# Tuning an antibody against a HicA family toxin

A surface that mixes acidic loops with helices rich in arginine and tyrosine poses an awkward chemical problem. A binder has to accommodate both signs of charge, cover the nonpolar atoms between them, and compensate for the water it strips from polar groups. The site here belonged to a bacterial HicA family toxin, part of a type II toxin-antitoxin system, and the binder was an antibody Fv.

Target sequence: MTAGYLRNVAFRDALALAAAFGFKVDRIEGSHHILKHEDVAEFLNMQDVRGEAKPYQLRQFLRLVKRYDLRLRDKS

Starting design: VH: EVQLVQSGAEVKKPGASVKVSCKASGYNFLIPFIHWVRQAPGQGLEWIGGIVAKRRRTIYRRKFQGRVTMTADTSTSTVYMELSSLRSEDTAVYYCARELNRTPAYWGQGTLVTVSS VL: DVQVTQSPSSLSASVGDRVTITCRSSQSLFEGDDPFYLSWYLHKPGKAPQLLIYETSNRASGVPDRFSGSGSGTDFTLTISSLQPEDFATYYCMQDKEDPWTFGQGTKVEIK

Predicted complex (target, then binder):
Amino acid sequence: MTAGYLRNVAFRDALALAAAFGFKVDRIEGSHHILKHEDVAEFLNMQDVRGEAKPYQLRQFLRLVKRYDLRLRDKS
Amino acid sequence: EVQLVQSGAEVKKPGASVKVSCKASGYNFLIPFIHWVRQAPGQGLEWIGGIVAKRRRTIYRRKFQGRVTMTADTSTSTVYMELSSLRSEDTAVYYCARELNRTPAYWGQGTLVTVSS
Amino acid sequence: DVQVTQSPSSLSASVGDRVTITCRSSQSLFEGDDPFYLSWYLHKPGKAPQLLIYETSNRASGVPDRFSGSGSGTDFTLTISSLQPEDFATYYCMQDKEDPWTFGQGTKVEIK
Repeated sequence: MTAGYLRNVAFRDALALAAAFGFKVDRIEGSHHILKHEDVAEFLNMQDVRGEAKPYQLRQFLRLVKRYDLRLRDKS
Repeated sequence: EVQLVQSGAEVKKPGASVKVSCKASGYNFLIPFIHWVRQAPGQGLEWIGGIVAKRRRTIYRRKFQGRVTMTADTSTSTVYMELSSLRSEDTAVYYCARELNRTPAYWGQGTLVTVSS
Repeated sequence: DVQVTQSPSSLSASVGDRVTITCRSSQSLFEGDDPFYLSWYLHKPGKAPQLLIYETSNRASGVPDRFSGSGSGTDFTLTISSLQPEDFATYYCMQDKEDPWTFGQGTKVEIK
């Protein structure tokens, strides 16, 4: 995922990508999936909108990856 | 309650280095960013950078890249900011501040660093 | 870099006055509908900065009701509905959308 190309991302793929960086679902509130990472003080919100992720939430996720220098996890 | 206590005032000559400490009280020292912000006399606030103690993740403002080093001692819940090659323009009050979420919310009392020729 | 610019640079006011300070950013500080990236601080000489408002409009803990924030896109305001003696200070907006985090140049509120 690169800047400017976040349209039409499937919600499942967005969650899988976040999980690949170590985010886990902390709770679900309606369509909102609130994610937590053990090395990140902030919560990440991902909303399922008709099977797609919102582009700005993906940008916020990528900002956290950069800010905290998060790395892809090896496969579990 | 989060409290940040900084080391005392320092007087330095140009070309020297200064290391300011910021001791945190609180369970969650390891994860939030602790930021450093300064204010020169008659000037506004200027962000310098930040550190996450657990992973030793640092972010430095480009202006300070190469002159600033931030470190953490997790056994004493203390972060440090070292600024090298000091100039008179570096005279300022230096603050540490801990985030609540992404906003610096808890601030230390400030450390005056005076650089005089 | 994202620049934030405050207006006015200084103002004189009396106790009881309504004071409005503006902050304009060089880029939108909203992400979708979420105004995450703008905060306001109060700073008095010899004291640490004090967080007043975070995420555009949320008052920090212990901050009196007379302080309020609002904004849209690039334009943000801090309002003090009835100025008190302890409110004479310098006020800063700050953006944290992108590195480097930047503060406005400050607005000094002085007693008339």

All structures and binding effects were computed rather than measured, and could be mistaken. Each candidate was made from the working design, the best up to that point, and compared with it. Antibody residues are marked VH or VL and numbered sequentially along each chain.

1. The predicted verdict on VH R57→W / VL E31→Y was greatly reduced binding. VH R57, in CDR-H2, had hydrogen-bonded to the backbone of target K66 and R67 and rested against Y68 and D69. VL E31, in CDR-L1, had formed a salt bridge with target R59 and touched Y56 and Q60. With aromatic rings in their place, the antibody could not be positioned reliably. Lost polar contacts and added bulk were plausible causes, though neither mutation could be blamed individually. Both were dropped.

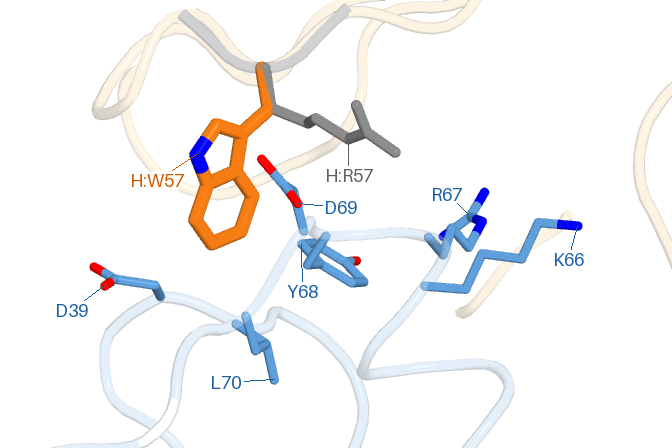
VH R57→W is overlaid on the earlier pose near target K66, R67, Y68 and D69, with the old side chain gray, the new one orange and target residues blue. Throughout, dashed lines are the polar contacts of just the one model drawn; the discussion ignores those that don't recur across predictions.

2. The VH P32→M variant was expected to bind about as well as the working design. The proline, in CDR-H1, had only grazed target A41, whereas methionine settled against it. Elsewhere, VL D34 gained a salt bridge with target R59 and took over contact with Y56 from VL E31. These changes brought no clear net benefit, and proline stayed.

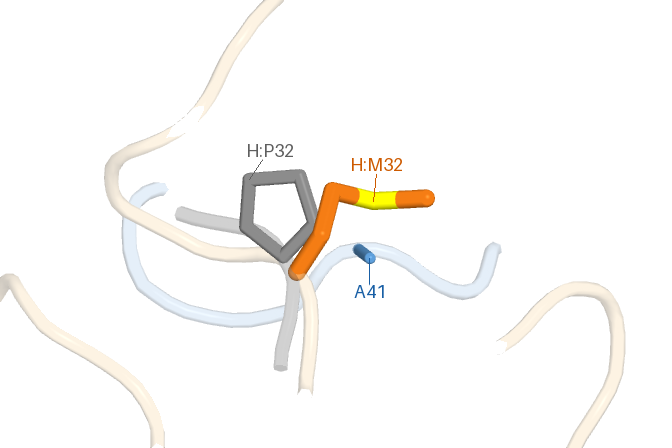
VH P32→M is shown beside target A41.

3. The modelled complex bearing VH I31→E was likely far looser than that of the working design. This CDR-H1 isoleucine had lain across target D39, V40 and A41, and no dependable binding geometry emerged with glutamate. The mutation probably gave up nonpolar contact while bringing a negative charge up to an already acidic loop. It was not kept.

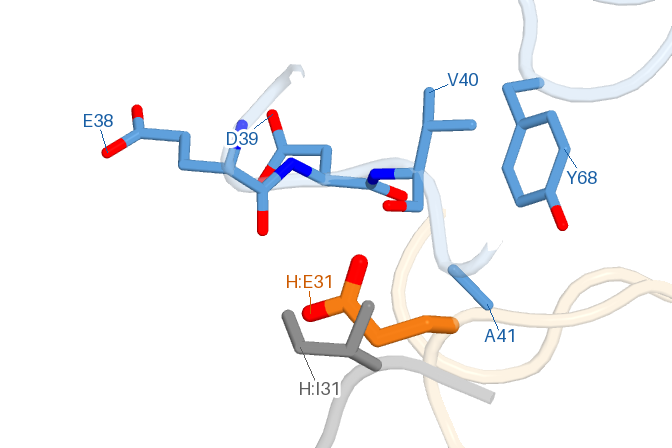
VH I31→E is shown with target E38, D39, V40, A41 and Y68.

4. Within the binder, the VL G32→D change left predicted affinity about the same. The CDR-L1 glycine had made no lasting contact, while aspartate formed a salt bridge with target R59. VL D34 also gained contact with target Y56, but VL W101 lost contact with target R67. An exposed ion pair often does little more than repay the cost of displacing water, which may have applied here. Glycine was retained.

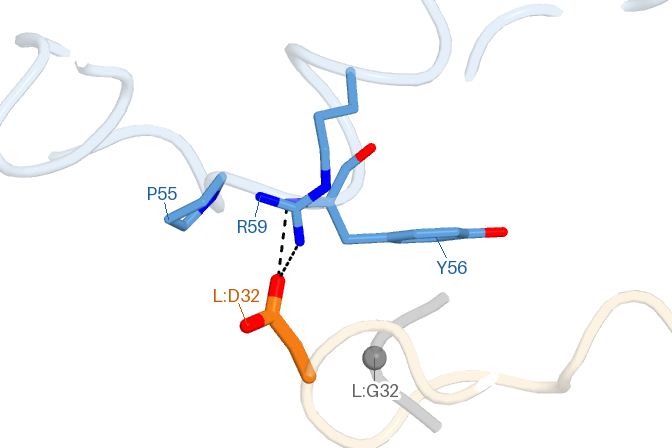
VL G32→D is shown near target P55, Y56 and R59.

5. When it came to VH I31→W, predicted binding got worse. Isoleucine's fit against target D39, V40 and A41 gave way to an uncertain arrangement. Since tryptophan is also largely nonpolar, this result and the glutamate result together suggested that the position depended on size and shape as well as hydrophobicity. Isoleucine stayed.

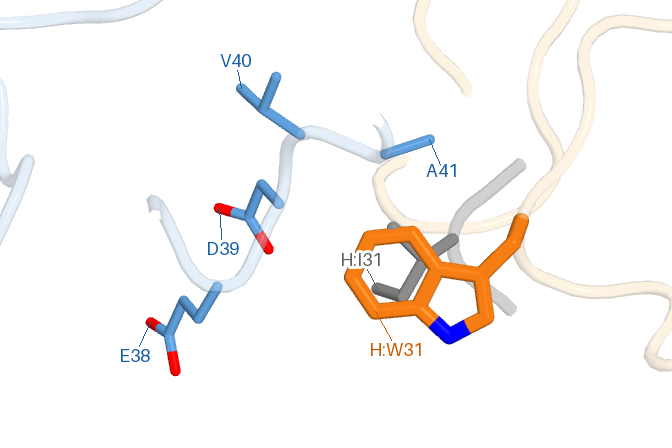
VH I31→W is shown against the target loop from E38 to A41.

6. The computed verdict on VH F33→Y was reduced binding. The CDR-H1 phenylalanine had pressed against target R67 and Y68, and the tyrosine variant yielded no trustworthy placement. Tyrosine adds only a hydroxyl, so that group may have lacked either room or a hydrogen-bonding partner. The mutation was set aside.

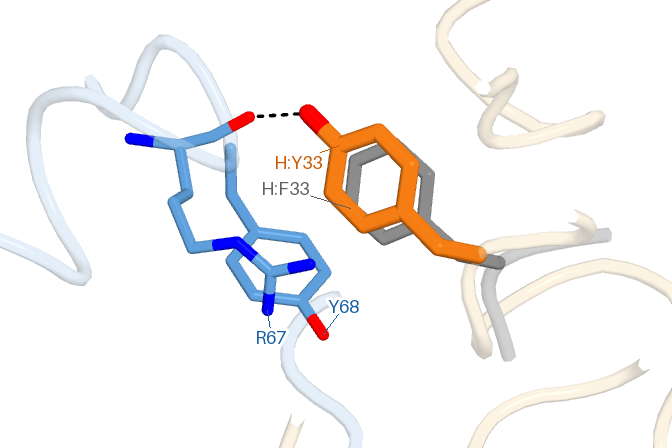
VH F33→Y is shown with target R67 and Y68.

7. The VL Y37→H variant was predicted to hold the target about as tightly as the working design. The CDR-L1 tyrosine had hydrogen-bonded to target Q60 and R63, whereas the shorter histidine made no persistent contact. Those bonds apparently contributed little overall, perhaps because water could satisfy the same groups. The working design was unchanged.

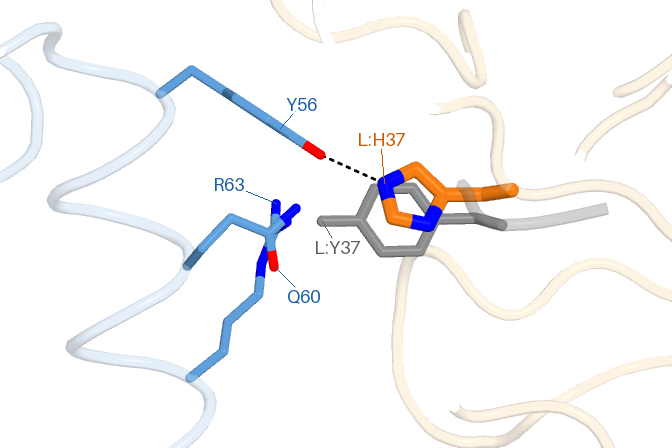
VL Y37→H is shown near target Y56, Q60 and R63.

8. With VH R55→F, the complex was predicted to be much looser than with the working design. This CDR-H2 arginine had lain against target D39, formed a salt bridge with it, and hydrogen-bonded to the backbone of target Y68 and D69. Phenylalanine offers neither charge nor side-chain hydrogen-bond donors, which probably explained why no convincing complex emerged. Arginine was kept.

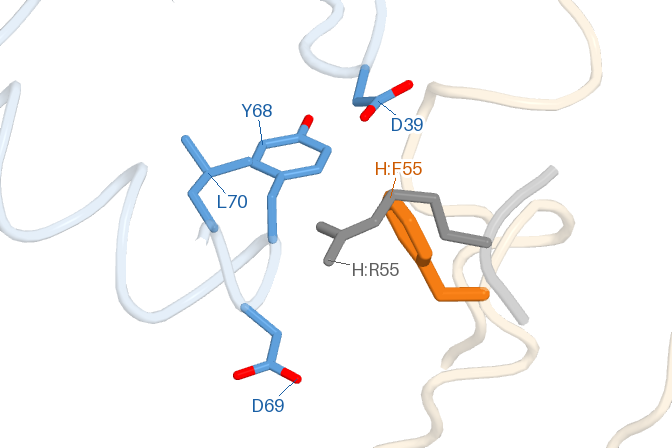
VH R55→F is shown among target D39, Y68, D69 and L70.

9. In the binder's CDR-H1, the VH P32→Y change increased predicted affinity. Tyrosine leaned on target A41, which proline had scarcely reached. VH I31 gained a backbone hydrogen bond to target Y68, VH K54 gained packing against target D39, and VH R55 reached target L70, although VL W101 lost contact with target R67. Methionine had also reached A41 without benefit, so that contact alone was an unlikely explanation. The ring may have helped seat the surrounding loops. This candidate became the working design.

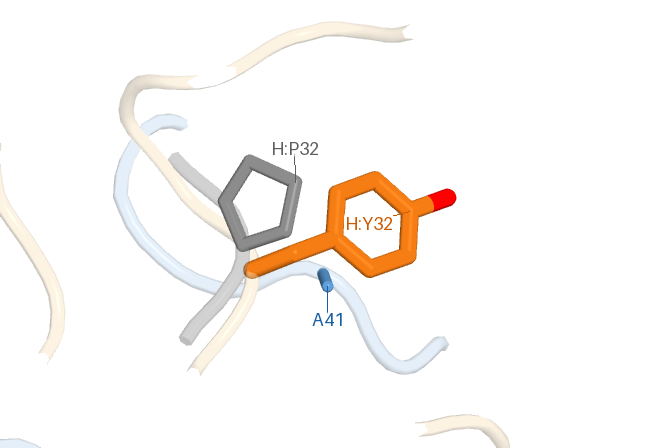
VH P32→Y is shown beside target A41.

10. As for VH L100→Q / VL P35→E, modelled binding got better. Neither leucine nor glutamine at VH 100, in CDR-H3, made sustained contact, and the CDR-L1 glutamate gave up the proline's contact with target Y56. The additions lay elsewhere: VH H35 hydrogen-bonded to target R67, VH I59 rested against that same arginine, and VL E31 touched target P55. The loops may have shifted, but the mutated residues' own contacts did not explain the gain, and neither mutation could be credited alone. Both were carried forward.

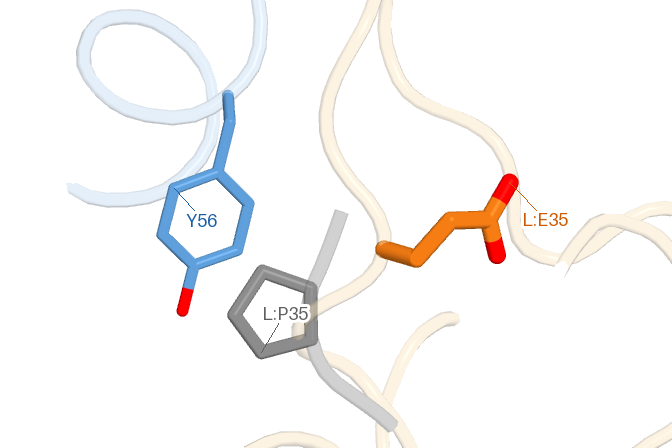
VL P35→E is shown with target Y56.

11. The verdict on VL Y37→F was essentially unchanged predicted binding. In the working design, this tyrosine lay against target Y56 and R59 and hydrogen-bonded to Q60. Phenylalanine sat against target R63 instead. VL D34 and E35 gained salt bridges with target R59, while VH H35 and I59 lost their contacts with target R67, and VH R102 lost its hydrogen bond to target Q60. As with histidine, the hydroxyl seemed dispensable, but removing it offered no advantage and tyrosine stayed.

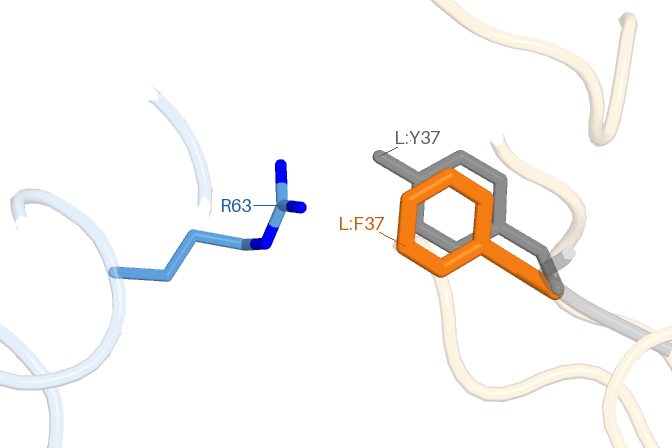
VL Y37→F is shown beside target R63, with the old binder overlaid on the new pose.

12. The VH K54→D variant was expected to bind far less tightly than the working design. The CDR-H2 lysine had lain alongside target D39 and formed a salt bridge with it. With aspartate, the antibody's position was unresolved. Reversing the charge probably turned attraction into repulsion near target E38 and D39. The mutation was discarded.

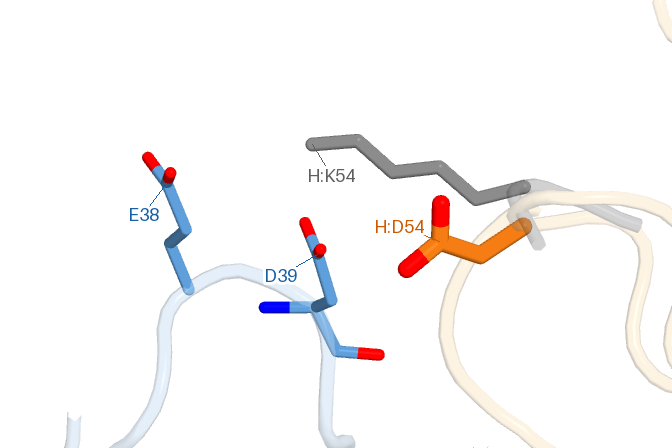
VH K54→D is overlaid on the earlier pose near target E38 and D39.

13. The computed complex bearing VH R102→L was likely tighter than that of the working design. The CDR-H3 arginine had hydrogen-bonded to target Y56 and Q60, whereas leucine nestled against target R63, L64 and R67. Arginines have nonpolar stems, so even a basic helix can offer a greasy patch. Leucine plausibly used that patch while removing a positive charge from a positive neighborhood. Elsewhere, VH N101 gained a backbone hydrogen bond to target E42, and VH E99 no longer sat close to that like-charged residue. VL D33 and D34 formed salt bridges with target R7 and R59, respectively, although VH H35 and I59 lost contact with target R67. The mutation joined the working design.

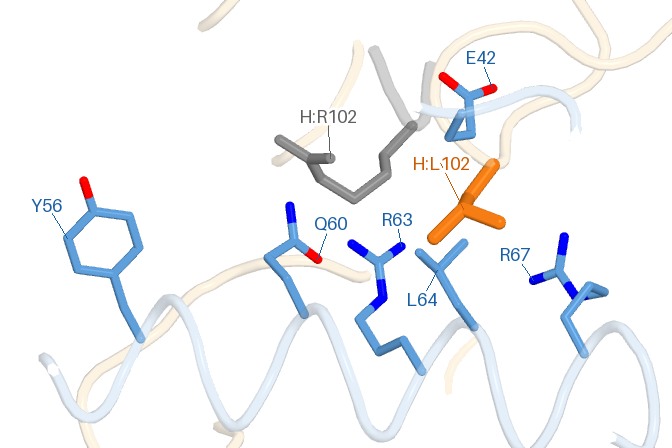
VH R102→L is shown with target E42, Y56, Q60, R63, L64 and R67.

14. Within CDR-H3, the VH Q100→G change did not appreciably alter predicted affinity. Glutamine had only brushed target E42, and glycine made no stable contact. VH L102 gained packing and a backbone hydrogen bond with target E42, but VH E99 again sat close to that acid. These effects may have offset each other, and glutamine was retained.

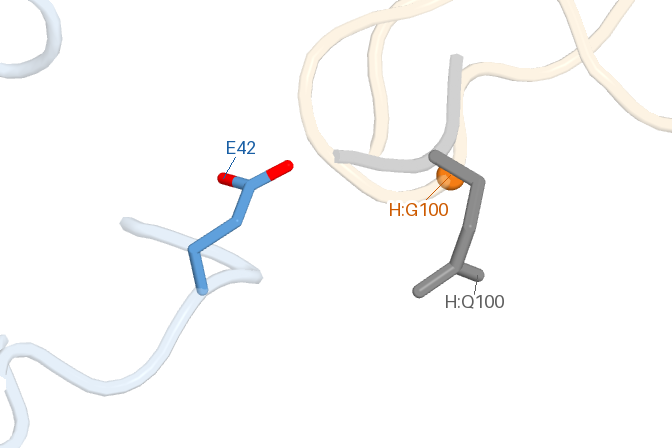
VH Q100→G is shown near target E42.

15. When it came to VH R55→N / VL F36→D, predicted binding got worse. Asparagine kept a hydrogen bond to the backbone of target Y68, but lost arginine's salt bridge with D39, its bond to the D69 backbone, and its packing against D39, Y68 and L70. In CDR-L1, phenylalanine had covered target R59, Q60 and R63, while aspartate found no steady partner despite those positive charges. New polar contacts, including a salt bridge from VL D96 to target R63, apparently did not compensate. Either mutation or both could have caused the decline, and neither was kept.

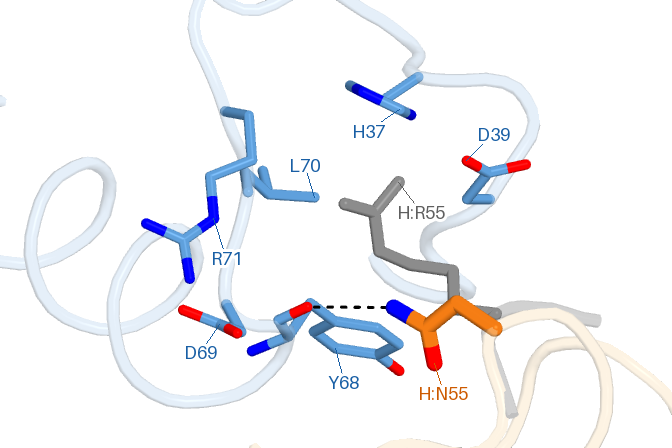
VH R55→N is shown with target D39, Y68, D69 and L70.

The best design overall was candidate 13, carrying VH P32→Y / VH L100→Q / VH R102→L / VL P35→E. It was predicted to bind far better than the starting design, and its interface was modelled with confidence.

Final design: VH: EVQLVQSGAEVKKPGASVKVSCKASGYNFLIYFIHWVRQAPGQGLEWIGGIVAKRRRTIYRRKFQGRVTMTADTSTSTVYMELSSLRSEDTAVYYCAREQNLTPAYWGQGTLVTVSS VL: DVQVTQSPSSLSASVGDRVTITCRSSQSLFEGDDEFYLSWYLHKPGKAPQLLIYETSNRASGVPDRFSGSGSGTDFTLTISSLQPEDFATYYCMQDKEDPWTFGQGTKVEIK

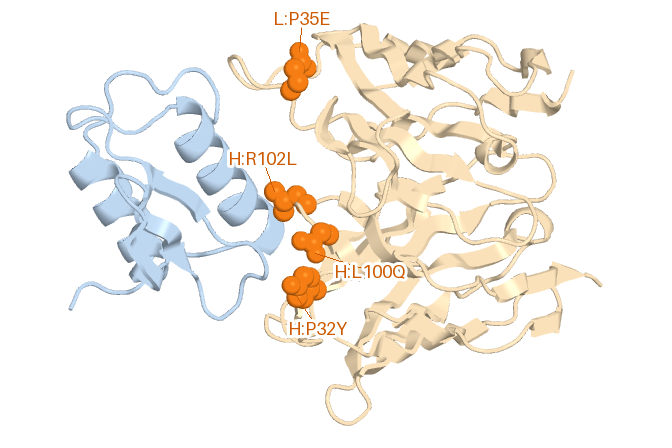
The whole final complex is shown with the target pale blue, the binder pale orange and the side chains that differ from the start as orange spheres.

At the target's acidic loop, the predictions favored positive charge next to closely fitted nonpolar residues. VH K54 and R55 paired with target D39, VH I31 supplied a compact branched side chain, and tyrosine at VH 32 covered target A41. Around the end of the target's helix, they favored arginines at VH 55 and 57 that bonded to the backbone, although VH R57 was never changed alone.

Along the basic helix, the predictions favored phenylalanine at VH 33 and leucine at VH 102 against target R67 and its neighbors. VL F36 added aromatic cover, while VH E99 and VL D33, D34 and E55 paired with target arginines, though none of these was tested individually. VH 100, VL 32 and VL 37 appeared tolerant, and an extra salt bridge did not guarantee a predicted gain. The changes to avoid, by these predictions, were an acid at VH 31 or 54, a bulky ring at VH 31, a hydroxyl on VH F33, and loss of the arginine at VH 55.